The target is an oxidoreductase-family protein from Flavobacteriaceae with an NAD-binding Rossmann fold, and the sequence used may be just one domain of it.

Target sequence: MINFDKMNCKMGQKIRWGIIGLGNIAHNFVKDLAMVNDAEIIAVASRNIEKANQFASQYHVKQAFGSYESLLQCEEVDVVYIATPHTFHVSVALMAMNYKKNVLCEKPLGVNKDEVERMIACARENKVFLMEALWSRFNPAI

Starting 65-residue minibinder: NRRKRILKSMYETSQAAARREGLPYYENVPIVYSEDEEIRRIFSPPFSSKEAAEEEIRKFEEYLQ

Backbone model:
């Protein structure tokens, strides 16, 4: 009895992830998430629809979006990984949390205390998780 | 419940990333924010010792059970 499809039918759906921002770090994220049995990537978004389509084709992701908000409108998405340029982290994370999405956001979470506090308040108000991605603390050089 | 499964998947992905980067597990303690009273708010700066980090990790993993 090792058929994961049958187990999923009995135990419910996997945790469904979206990826927002499809640069080099996003490729590493795909590899990391593949190690998590209870998770799957169902959507990817870039402001460049051709880049989103290429990424989705490469990793067999069901949906590709040319805007971040279109991905966030998907009720099926439970949690998003945010790997946009860091100047967009706060605005994209706030939008995601207002759509009731749990957020794993690439560092830095914000550029100052006020921005970080706004994000934390937003997570609490919307009753979602906000987590900072610590694994790439030295990555900007790539 | 699904909420804990979501948090667990976020944590496990972070741990997988730390292993890929070769980072010690005690340097990759997630910073989690939530209204849930059973989840501690964990601000990193890095812990002053390995033991401090291990204690917070132990508490967090117990919650995820």

The site combined a largely hydrophobic surface, including target I15, W17, F29, L104, F129, M131 and W135, with charged residues such as D32, D38, D78, R124 and K127. The binder laid its first helix across this surface, paired a short strand with the backbone of target L130 and E132, and touched F129 with its second helix. All structures and binding effects described here were inferred by computation, not observed in experiments.

The first trial, R2H/Y11R, is worth a look because it impaired predicted binding. In the first helix, R2 had hydrogen-bonded to the backbone of target Q13 and K14, packed against I15 and formed a salt bridge with D78. Histidine managed only a hydrogen bond to D78, and the binder shifted. Position 11 grazed target M131 either way, so losing arginine's reach and charge at position 2 seemed the likelier cause.

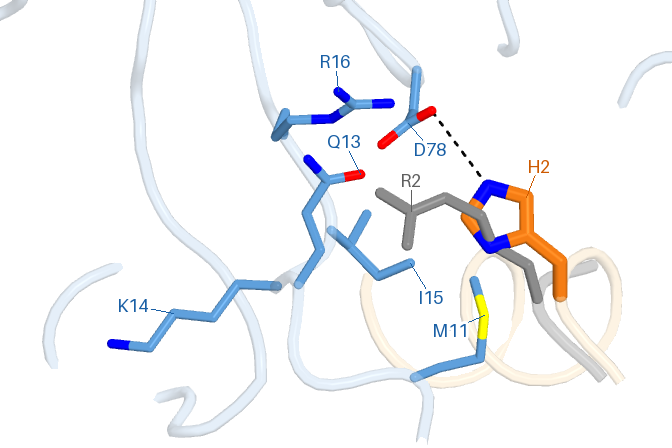
R2H beside target Q13, K14, I15 and D78, with the old side chain in gray, the new one in orange and target residues in blue. The close-ups each come from a single predicted structure, whose polar contacts are dashed; the discussion ignores those that don't recur across predictions.

Introducing E12K/R20K into the same helix decreased the computed affinity. K12 lay against target V36 as the glutamate had. K20 preserved the salt bridge to target D32 but lost the packing on N28, perhaps because lysine lacks arginine's broad, flat tip.

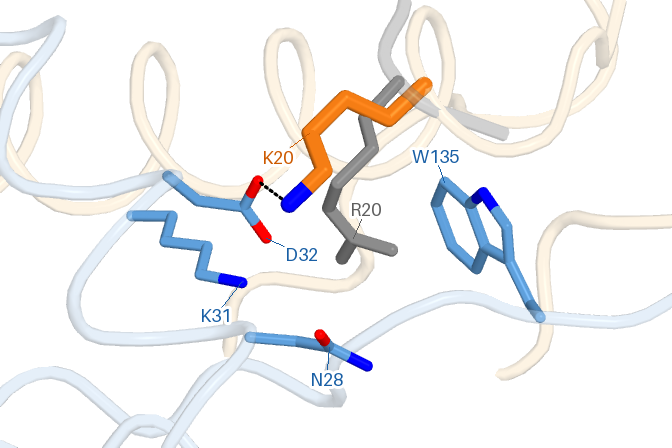
R20K with target N28, K31, D32 and W135.

The A16R/R20K variant was predicted to lose affinity. R16 gained a hydrogen bond to the backbone of target M35 but gave up alanine's contact with D32, and K20 again lost target N28. The shared lysine was a reasonable suspect in both losses, although it was never tested alone.

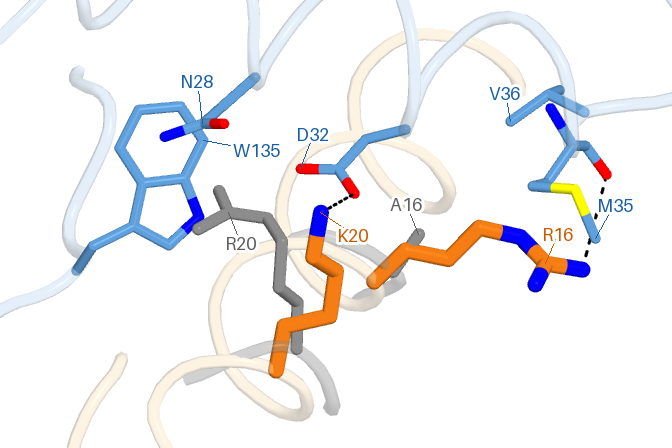
A16R/R20K with target N28, D32, M35 and V36.

With A17M/V32F, modelled binding held about steady. In the first helix, M17 traded alanine's contact with target W135 for D32, Y81 and L134, while F32 on the strand rested on target M131 as valine had. Gains and losses elsewhere may also have cancelled, and the starting sequence remained the working design.

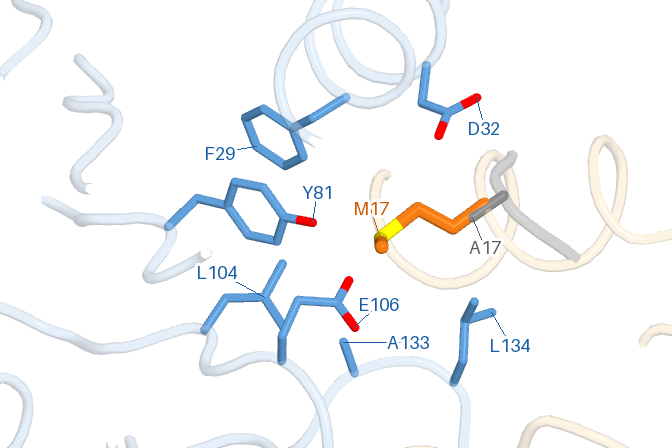
A17M among target D32, Y81, L104 and L134.

N28A/I39M hardly moved predicted binding. The binder's loop residue N28 had only brushed target L134 and W135, so alanine had little to lose. In the second helix, M39 let go of target F129, apparently at little cost.

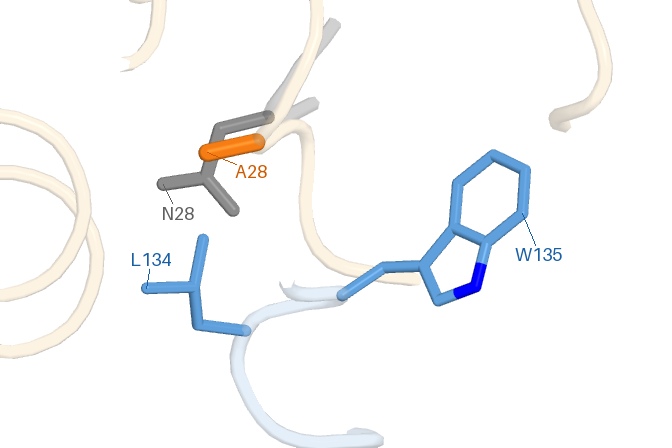
N28A next to target L134 and W135.

Making E12D/Y33F/R41E left the expected affinity essentially unchanged. D12 still met target V36, and position 41 in the second helix had no lasting contact in either form. On the strand, F33 kept the backbone hydrogen bond to target L130 and the packing on I120 and L130, and added L109. The tyrosine hydroxyl therefore looked dispensable.

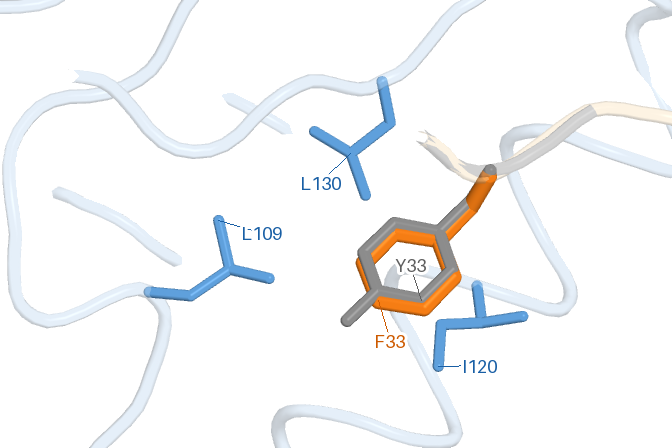
Y33F against target L109, I120 and L130.

The T13F/L23I/I31Y variant was expected to keep roughly the affinity of the working design. F13 retained threonine's contacts with target F29, D32 and L33 and reached L104 too, while I23 in the loop stayed on target W135. Y31 held the strand's backbone bond to target E132 but moved its packing from L134 to R137. There seemed to be room for larger rings, but no net reward.

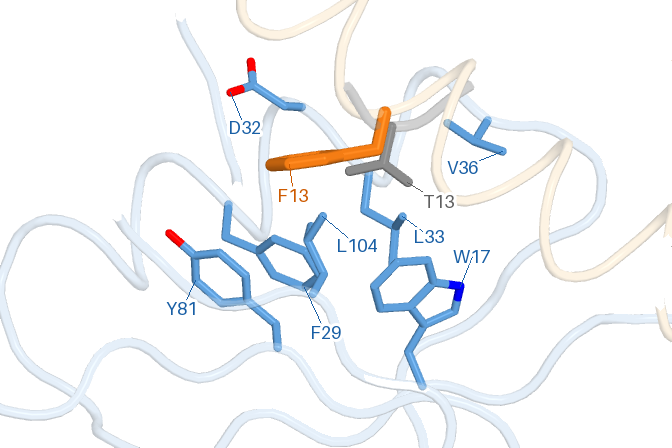
T13F among target F29, D32, L33 and L104.

With Y11L/A16T/R20L, predicted binding deteriorated sharply. L11 packed more closely on target M131, but T16 and the neighbouring T13 both lost target D32. L20 touched that aspartate without being able to form a salt bridge, and lost target N28. Replacing a carboxylate's positive partner with a hydrocarbon was plausibly the main cost.

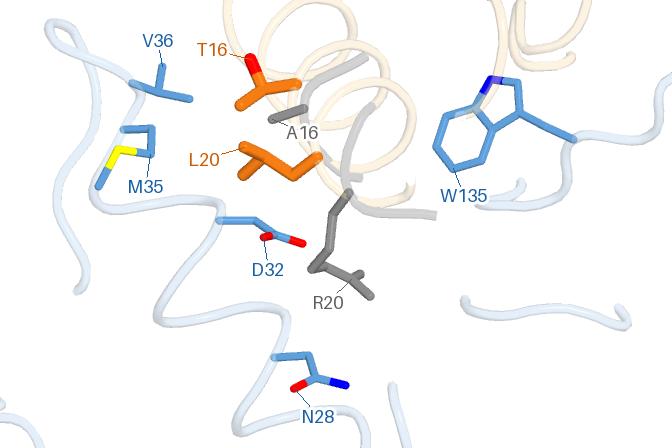
A16T/R20L with target N28, D32 and M35.

Y11W/N28Q made little difference to computed binding. Even tryptophan at position 11 only skimmed target M131. Q28 settled against target L134 and W135, but the binder's L23 came away from W135, possibly offsetting the gain.

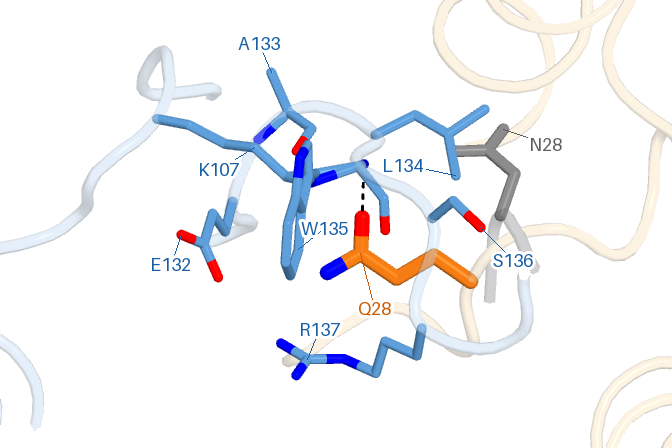
N28Q beside target L134 and W135.

Putting A16T/E35S into the binder left its predicted affinity about where it was. T16 kept both target D32 and M35 this time. S35, in the loop after the strand, still touched target R124 but lost the salt bridge to K127, which apparently mattered little. Threonine's tolerance here strengthened the case against R20L in the earlier sharp drop.

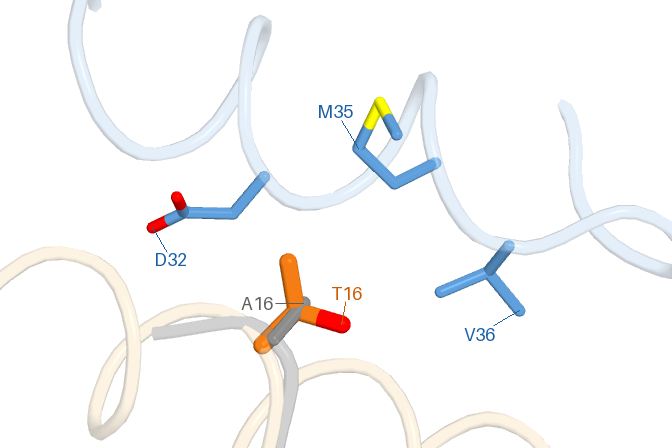
A16T against target D32, M35 and V36.

The S14M/N28T/R40E variant was predicted to gain affinity, and it became the working design. S14 in the first helix had touched only target W135, whereas methionine also reached L104, A133 and L134 and made a backbone hydrogen bond to W135. T28 packed on the same tryptophan. In the second helix, E40 replaced an unengaged arginine and formed a salt bridge with target R124, while binder Y26 and F47 picked up target F138. Filling a hydrophobic recess and complementing a charge both made chemical sense, but their contributions could not be separated.

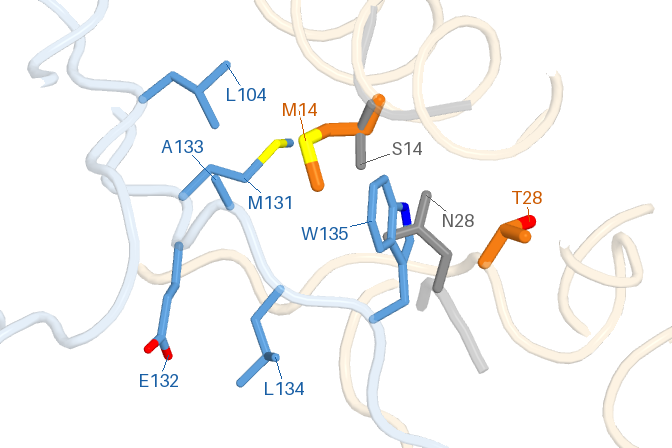
S14M/N28T with target L104, A133, L134 and W135.

With A16F/P30I/S48R, modelled binding fell below that of the new working design. F16 added target V36 to alanine's contacts, but I30, just before the strand, lost most of proline's packing on target M131. Loop position 48 stayed clear of the target. Binder Y26, Y33 and I39 each lost a contact, suggesting that the added bulk or the missing proline had disturbed the fit.

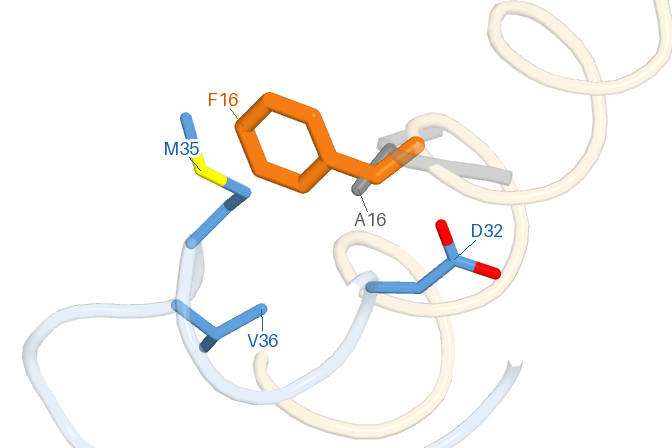
A16F against target D32, M35 and V36.

Y11N/A16P/E21Q also deserves a look, as it weakened predicted binding. N11 remained marginal at target M131, and Q21 lost a faint contact with target W135. P16 kept alanine's partners, but proline lacks the amide hydrogen that a helix needs. Local distortion could explain why binder T13 and R20 lost their packing on target D32 and N28, respectively.

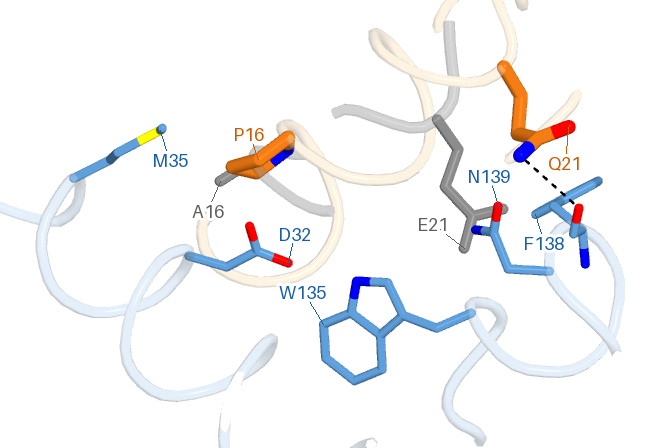
A16P/E21Q with target D32, M35 and W135.

Introducing A16M/V32M/S48T lowered the computed affinity. M16 still met target D32 and M35, M32 still met target F129 and M131, and T48 made no lasting contact. Binder T13 lost target D32, but I31 gained a backbone hydrogen bond to target L134, so the contacts did not readily explain the decline.

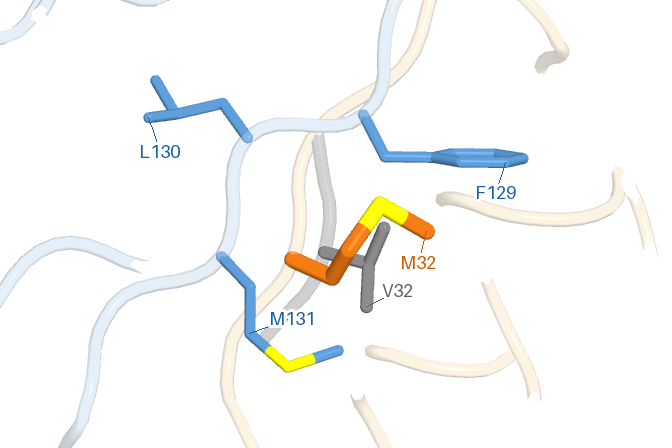
V32M beside target F129, L130 and M131.

The I39V/F47P variant was expected to gain affinity, and both substitutions were carried forward. V39 kept isoleucine's contact with target F129, while P47, in the loop after the second helix, largely withdrew from target F138. The contacts offered no reason for a gain, though a third consecutive proline may have stiffened the loop.

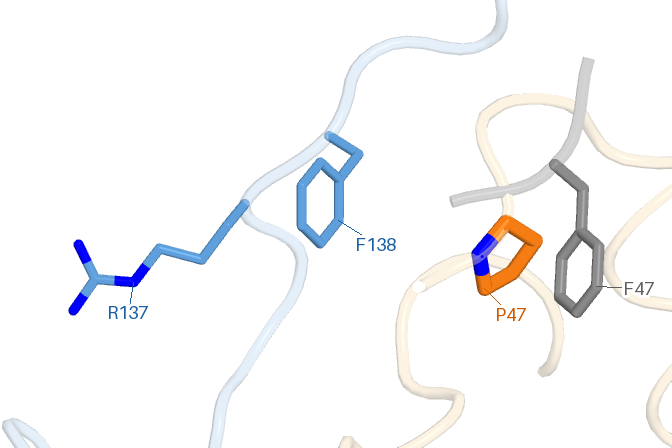
F47P near target R137 and F138.

With Y26M/E40G, predicted binding dropped steeply from that of the working design. Loop position 26 by then had no persistent target contact as either residue. Glycine at position 40 removed the salt bridge to target R124 and may have loosened the second helix. That was the more obvious liability, although the tyrosine could have been supporting the binder's own fold.

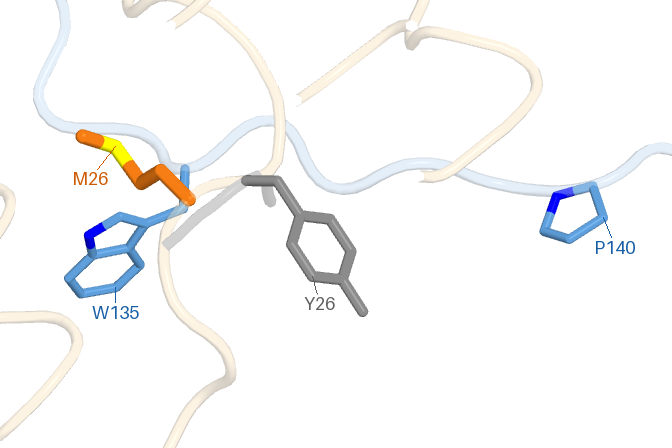
Y26M near target W135 and P140.

The best design overall carried S14M/N28T/I39V/R40E/F47P. It was predicted to bind better than the starting sequence, with a confidently modelled interface.

Final sequence: NRRKRILKSMYETMQAAARREGLPYYETVPIVYSEDEEVERIFSPPPSSKEAAEEEIRKFEEYLQ

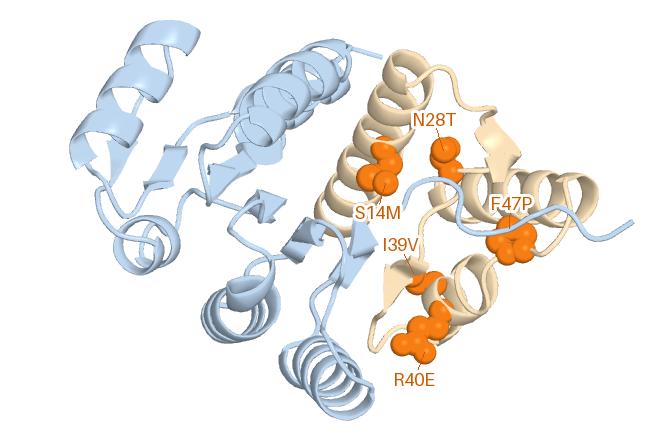
The whole final complex, with the target in pale blue, the binder in pale orange and the side chains that differ from the start as orange spheres.

Taken together, the predictions favored a first helix with hydrophobic side chains at its centre and arginines near its ends. Binder I6, L7 and M10 covered the surface around target I15, W17 and F129, and M14 extended that cover to L104, A133 and L134. Binder R2, R5 and R20 paired with target D78, D38 and D32, respectively. Beyond that helix, the favored design kept the backbone pairing at positions 31 and 33, an aromatic ring at 33, a branched hydrophobic residue at 39 and a glutamate at 40 facing target R124.

The predictions argued for keeping position 16 small, as alanine or perhaps threonine, and against proline there. They also disfavored variants that replaced R2, R20 or P30, or put glycine at 40, while extra bulk at 13 and 17 brought no evident benefit. Because every trial combined substitutions, these preferences remain inferences about individual positions.